# Mutating a minibinder against D,D-heptose 1,7-bisphosphate phosphatase

The starting design was a 63-residue minibinder that laid its first helix across a loop-rich surface of D,D-heptose 1,7-bisphosphate phosphatase from Bacteroidota. All structures and binding effects described here were computed, not measured.

Target sequence: MKLFNGLKCLFLDRDGVINIEKENAYILNKHEFVLYENTIEAFQIFKTHFDKIFVVTNQRGIGKGLMSHEDLHDIHHHLQEQLQKKNCQIDQFYYAPDLDDYAELRKPNIGMGLKAKEDFPQIEFQKSVMVGNNLSDMQFGKQLGMKTIFLTTTQALPLHTDSINEHYPTLYDFANSL

Starting design: MLRFEAVDGDNADDRARSLAELDPDAEPATYEGHDLLLVTDGNGIRWGYAPNEIPALVYRVHR

Structure prediction before any mutation:
């Protein structure tokens, strides 16, 4: 029997990476969900470099009762349709709905990464990449042993950069560096 | 004189929490009976983070 080699995976934050974020609010429906320029083009590049692509997103709006799980699934279904029309996709969406900052699923805690590993046991985190626009994303990636990519979409590079391996202005700039 | 504006959103919460956890010398403050840690993000914006609440409280701090 031949064993599979480990999967090289891309883990993406959603808000401020894929879609334009609301600074002091939540994205509650698909009409508020606006992609950054060239996001689909970035996914087309990622498809040729990674075995799987995942979203890992903190979504406290659910725990606050501002939106339902079904509302979030509708947003993600809408995104997936746009990607599939261009022959790329996200392999799984993971989210943390919890009210508590310290919930196991909520980044920088690694619960969503562990769920991905449960669903796809061949994931090799040390060959994998985490992309985000907050230090919580970098800490999430680092704790799992991933290469960490910081995007300056919503903030300049923070003073404390020990958890950041590389930084780019946009997801598309990172995609083009591959 | 500092002015505190309550904010709500995953990005503000996660930013303030991460900055407070990385800087053990983050400046303490008190606002409306809450103990806060003051932190500065990559844009030079100051935040106040109250970690002992559920959900944690986050403020944007202004001069």

At one end of the helix, binder D10, D13 and D14, with D8 in the preceding loop, met the target's basic R60, K64 and R106. At the other, binder S18, L19 and L22 rested against target L135. Binder N43 reached from a separate loop to the target backbone at T154 and A156.

## 1. G42I/N43L

Binder G42 grazed target residues Q155 to P158, while N43 lay against Q155 and hydrogen-bonded to the backbone on either side. In a word, the prediction for G42I/N43L was worse, and by a wide margin. The binder could not be placed reliably. Leucine cannot make asparagine's side-chain hydrogen bonds, and isoleucine may have crowded the loop.

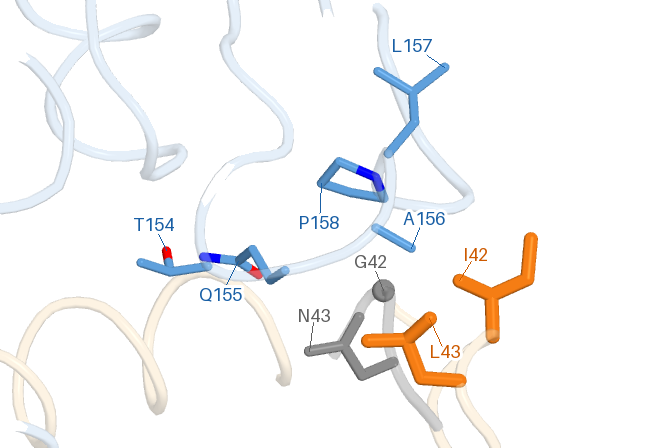
N43L and G42I beside target T154 to P158, with old side chains gray, new ones orange and target residues blue. The close-ups each come from a single predicted structure, whose polar contacts are dashed; a bond that most other predictions lack is treated as absent in the text.

## 2. D8L/D10Y

Binder D8 and D10 both touched target Y26 and formed salt bridges with K64 and R106, respectively. With D8L/D10Y swapped in, the binder ended up far weaker in the prediction. No dependable arrangement emerged, plausibly because two acids facing a basic patch were removed together.

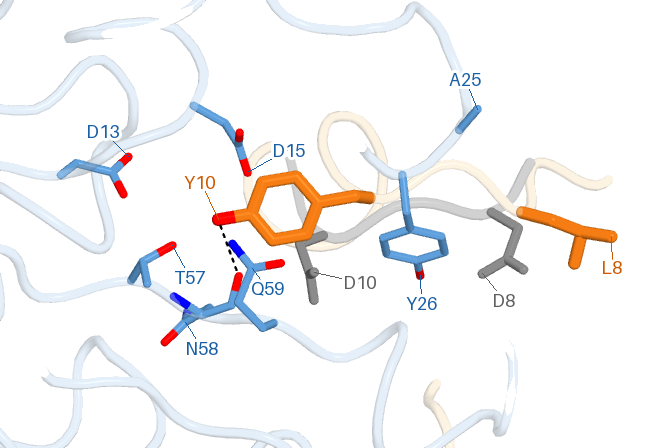
D10Y and D8L among target residues including A25, Y26, N58 and Q59.

## 3. D8W/G42L

Binder D8 engaged target A25, Y26 and K64, and G42 sat lightly against the loop around target A156. All told, the D8W/G42L variant was predicted to bind far more weakly. Its position on the target was uncertain. The lost charge or the added bulk at either site could have been responsible.

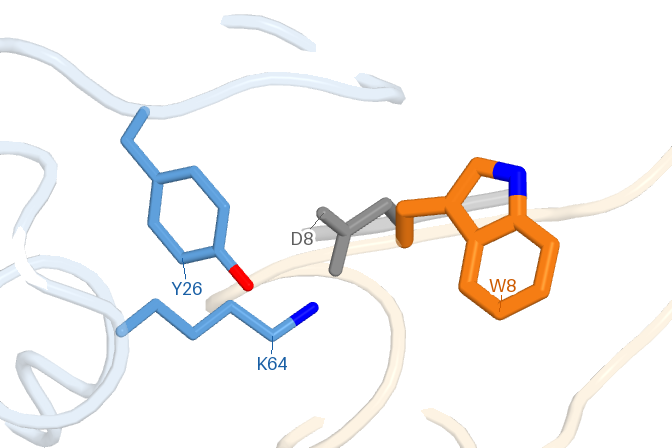
D8W near target Y26 and K64, with the variant laid onto the earlier design's pose.

## 4. D14R/D41N

Binder D14 hydrogen-bonded to target N58 and paired with R106, whereas D41 only brushed target Q155. The computed verdict on D14R/D41N was much worse, and no trustworthy complex resulted. Placing a positive charge beside target R106 seemed the likelier cause, although it was not tested alone.

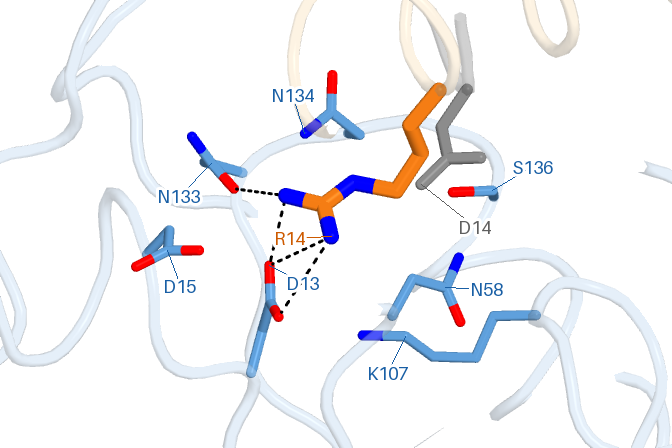
D14R among target residues including N58, K107, N134 and S136.

## 5. L22F/D23G

Binder L22 nestled against target L135 and H160, and D23 made faint contact with that histidine. Swapping in L22F/D23G left a far weaker predicted binder, with no well-defined placement. Phenylalanine may have fitted poorly, or glycine may have loosened the end of the helix.

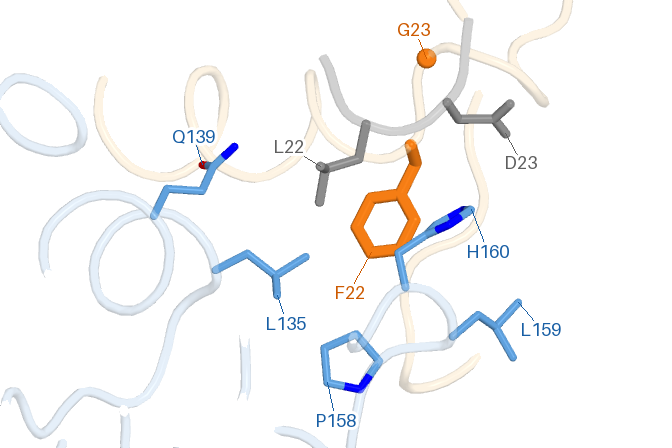
L22F and D23G near target L135, Q139 and H160, with the variant laid onto the earlier design's pose.

## 6. R3E/N43Q

Binder R3 had no lasting contact with the target, while N43 held the backbone of target T154 and A156. Overall, the R3E/N43Q variant was expected to bind more weakly. Its contacts could not be assigned with confidence. Glutamine's extra length may have misplaced the amide, though the charge reversal could also have acted indirectly.

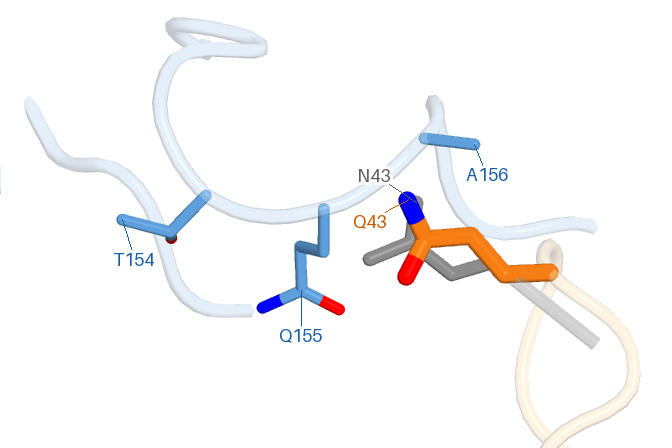
N43Q beside target T154, Q155 and A156.

## 7. G9S/N11R

Binder G9 skimmed target A25 and Y26, and N11 hydrogen-bonded to target E21 and N134. Summed up in a word, the prediction for G9S/N11R was worse. R11 formed a salt bridge with target E21, and S9 met target N24 and A25, but binder D8 lost its backbone hydrogen bond to A25. A shift in this loop may have outweighed the new charge pair.

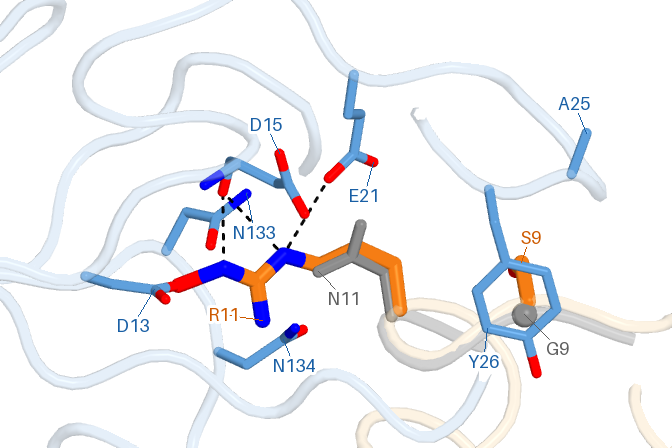
N11R and G9S with target residues including E21, A25, Y26 and N134.

## 8. D10N/N11Y

Binder D10 bonded to target R106 and the backbone of R60, while N11 bonded to target E21 and N134. With D10N/N11Y in place, predicted binding ended up about level with the best design so far, still the starting one. N10 hydrogen-bonded to target D15, Q59 and the N58 backbone, and Y11 lay against target E21, E23 and T154. These contacts may have offset the lost salt bridge. Neither mutation was kept.

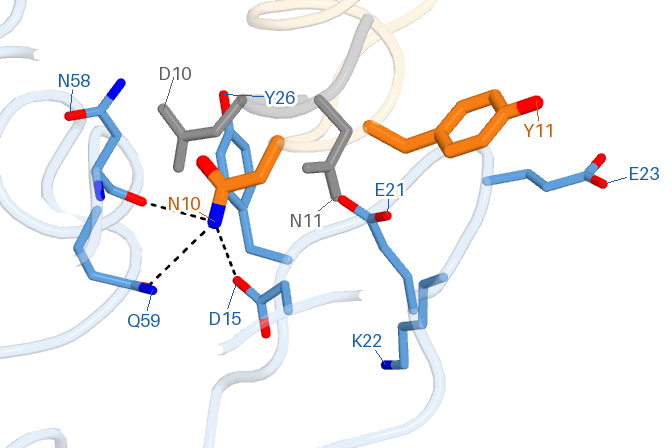
D10N and N11Y with target residues including D15, E21, E23, N58 and Q59.

## 9. A12V/D13H

Binder A12 had no regular partner. Binder D13 formed a salt bridge with target R60 but also sat near the like charge of target D101. All told, the A12V/D13H variant was predicted to bind far more strongly and became the best design so far.

H13 hydrogen-bonded to both target R60 and D101, V12 touched target E23, and binder D8 picked up a salt bridge to R60. Histidine can both donate and accept hydrogen bonds, so it probably suited this mixed-charge site while relieving repulsion. Valine's share of the gain was not isolated.

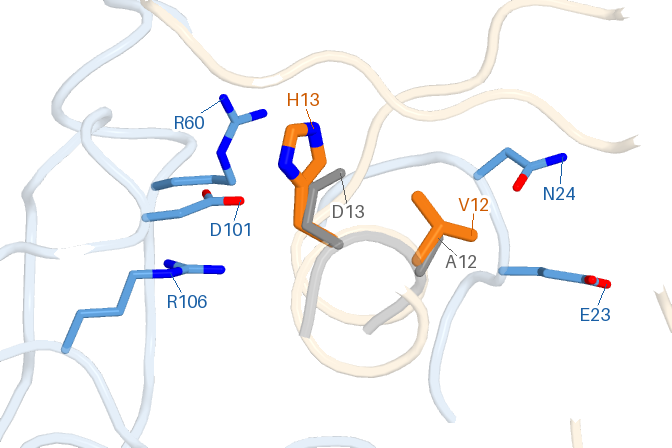
D13H and A12V with target E23, N24, R60, D101 and R106.

## 10. D14W/D23G

Binder D14 still held target N58 and R106, and D23 now hydrogen-bonded to target H160. The short verdict on D14W/D23G was far worse predicted binding. No reliable placement was found, as in the earlier designs that altered either position. Tryptophan probably suited the polar site poorly, but D23G may have contributed.

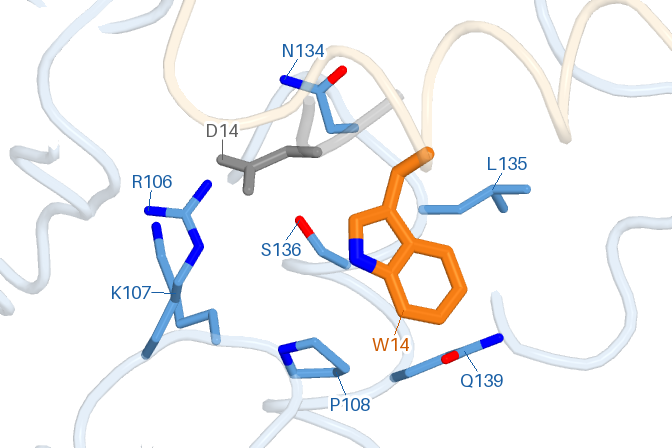
D14W among target residues including R106, K107, P108 and S136.

## 11. H13D/A56G

Binder H13 linked target R60 and D101, and A56 just reached the latter. Once H13D/A56G was swapped in, modelled binding ended up much weaker. Binder D13 paired with target R60 and the G56 backbone bonded to target D101, but binder D8 lost its bridge to R60. Because V12 remained, the result suggested that histidine mattered in the earlier gain, though A56G clouded the comparison.

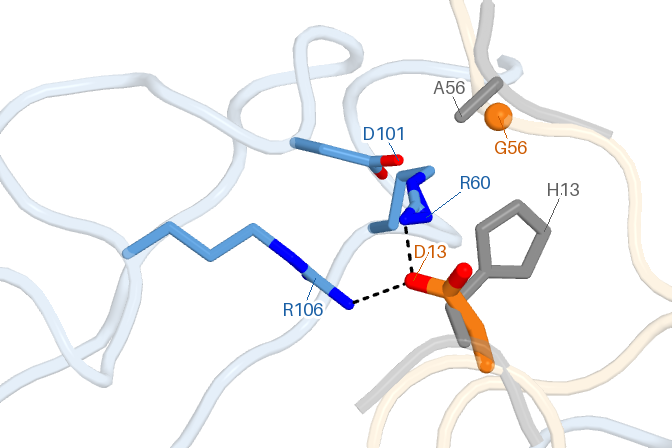
H13D and A56G with target R60, D101 and R106.

## 12. L19E/G42A

Binder L19 by now made only slight contact with target L135, as did G42 with target Q155, A156 and P158. Altogether, the L19E/G42A variant was predicted to bind more strongly, and both mutations were carried forward. A42 settled against target A156 and P158, while E19 stayed marginal. A methyl group may have filled a small gap, although the two mutations were not separated.

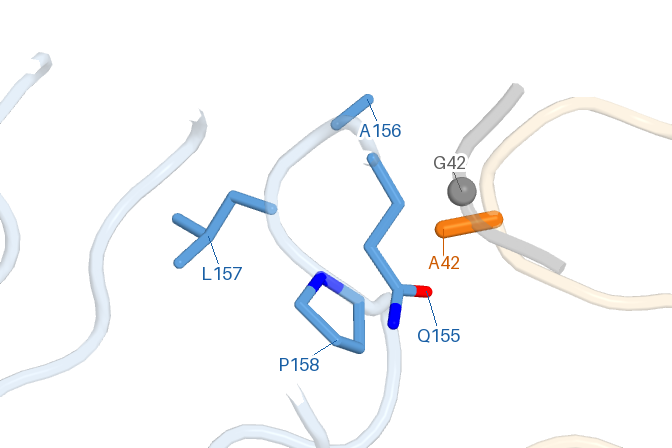
G42A beside target Q155, A156, L157 and P158.

## 13. G9S/N11D

The backbone of binder G9 hydrogen-bonded to target Y26, and N11 bonded to target E21 and the backbone of K22 and E23. In a word, the predicted effect of G9S/N11D was neutral, and the pair was not kept. S9 bonded to the target's E23 backbone and D11 to target N133 and N134. However, D11 sat near the acidic target E21, which lost its salt bridge to binder R15, so gains and losses may have cancelled.

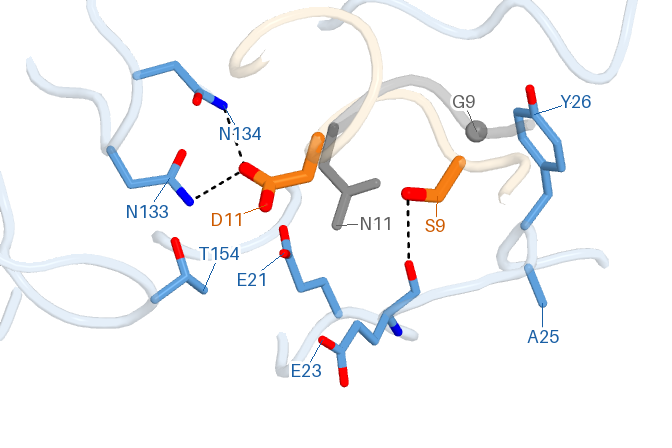
N11D and G9S with target residues including E21, E23, Y26, N133 and N134.

## 14. E21A/P51I

Binder E21 and P51 both lay at the fringe of target Y102, with E21 also grazing target Q139. Swapping in E21A/P51I gave a far weaker binder in the prediction. A21 had no persistent contact, I51 remained peripheral, and binder A56 slipped off target D101. These small contact changes did not explain so large a drop.

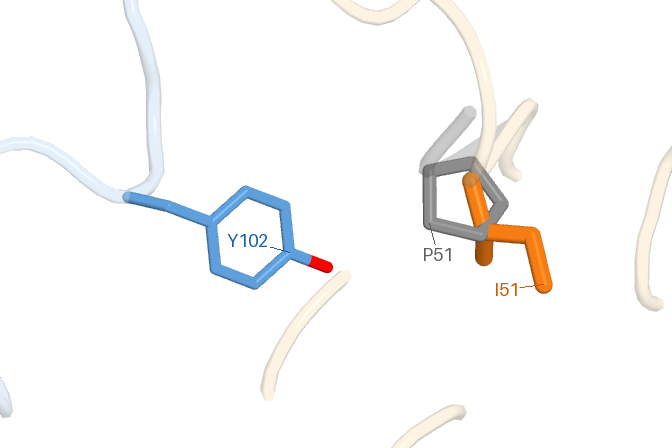
P51I beside target Y102.

## 15. G9M/V12N

Binder G9 bonded through its backbone to target Y26, and V12 brushed target E23. All told, the G9M/V12N variant was computed to bind much more weakly. Both new residues contacted target N24, but binder V7 lost touch with it, and D8 lost its backbone hydrogen bonds to target N24 and A25. The new side chains may have displaced the binder's loop.

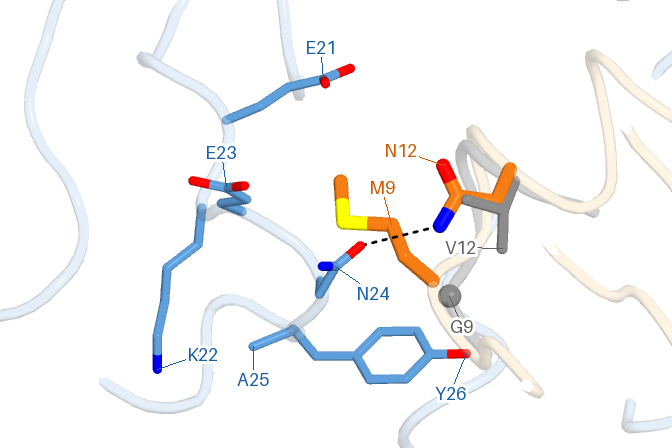
G9M and V12N along target residues E21 to Y26.

## 16. N11D/I54E

Binder N11 hydrogen-bonded along target E21 to E23, while I54 had no consistent contact. The one-word prediction for N11D/I54E was better, making this the best design so far. D11 bonded to the target's N24 backbone despite the nearby charge of E21, and binder V12 and R15 gained contacts with target N24 and Q155, respectively. E54 found no steady partner. Since N11D had been neutral alongside G9S, either retaining glycine or adding E54 may have made the difference.

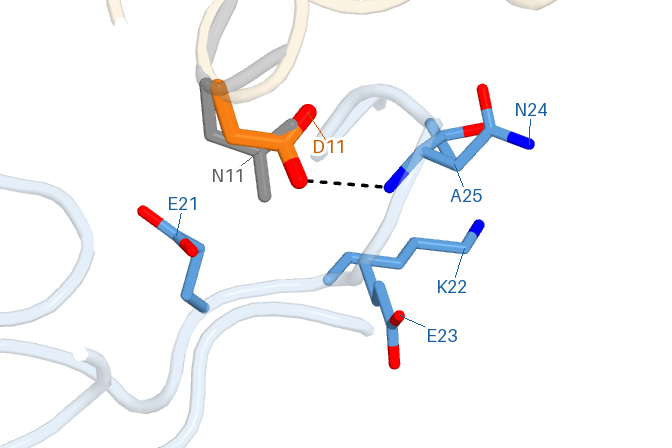
N11D along target residues E21 to A25.

## 17. H13Y/N43E

Binder H13 hydrogen-bonded to target R60 and D101, and N43 to the backbone of target T154 and A156. With H13Y/N43E swapped in, predicted binding ended up far weaker. Y13 leaned on target R60 without either hydrogen bond, and E43 kept the bond to target A156 but not T154. Both sites probably depended on precisely placed donors and acceptors, and either loss could have mattered.

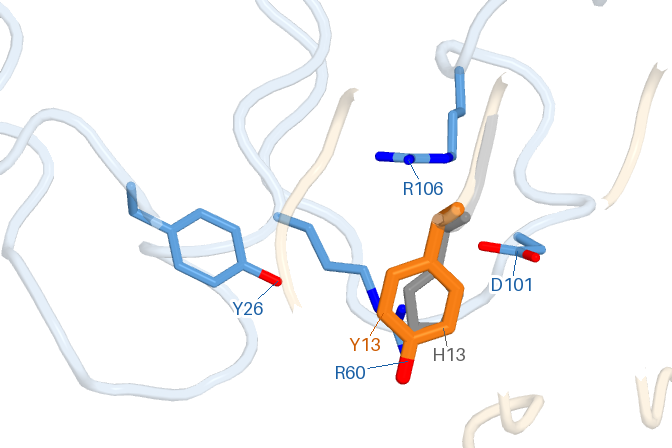
H13Y with target Y26, R60, D101 and R106.

## The best design and what the target favored

Design 16 was the best overall. It carried N11D/A12V/D13H/L19E/G42A/I54E and was predicted to bind far more strongly than the start, with a confidently modelled interface.

Final design: MLRFEAVDGDDVHDRARSEAELDPDAEPATYEGHDLLLVTDANGIRWGYAPNEEPALVYRVHR

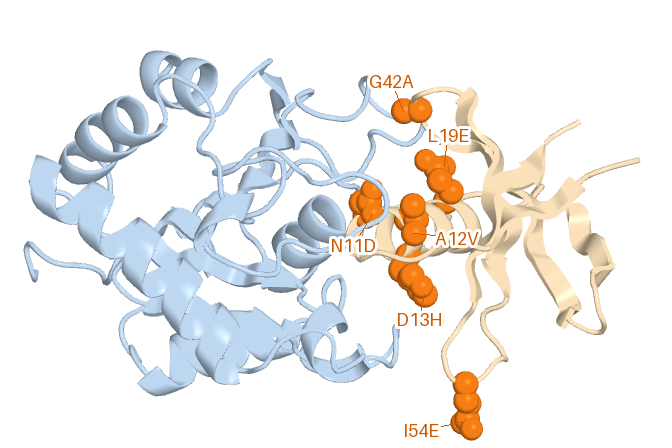
The whole final complex, with the target pale blue, the binder pale orange and side chains that differ from the start as orange spheres.

Because mutations came in pairs, preferences at single positions remained inferences. The predictions favored acids at binder positions 8 and 14, facing target R60, K64 and R106, and histidine at 13 between target R60 and D101. Binder D10 also paired with R106, though asparagine was tolerated there alongside N11Y. Along the target's E21 to Y26 loop, the favored binder combination was glycine at 9, aspartate at 11 and valine at 12. Elsewhere, binder L22 covered target L135 and H160, a small A42 fitted against target A156 and P158, and N43 supplied a short amide for the target backbone.

The predictions disfavored pairs that put bulky residues at binder positions 8, 9, 14 or 42, replaced H13 or N43, or altered the helix end at 21 to 23. Above all, they favored compact polar side chains that matched the target's local charges and preserved the hydrogen bonds to its loops.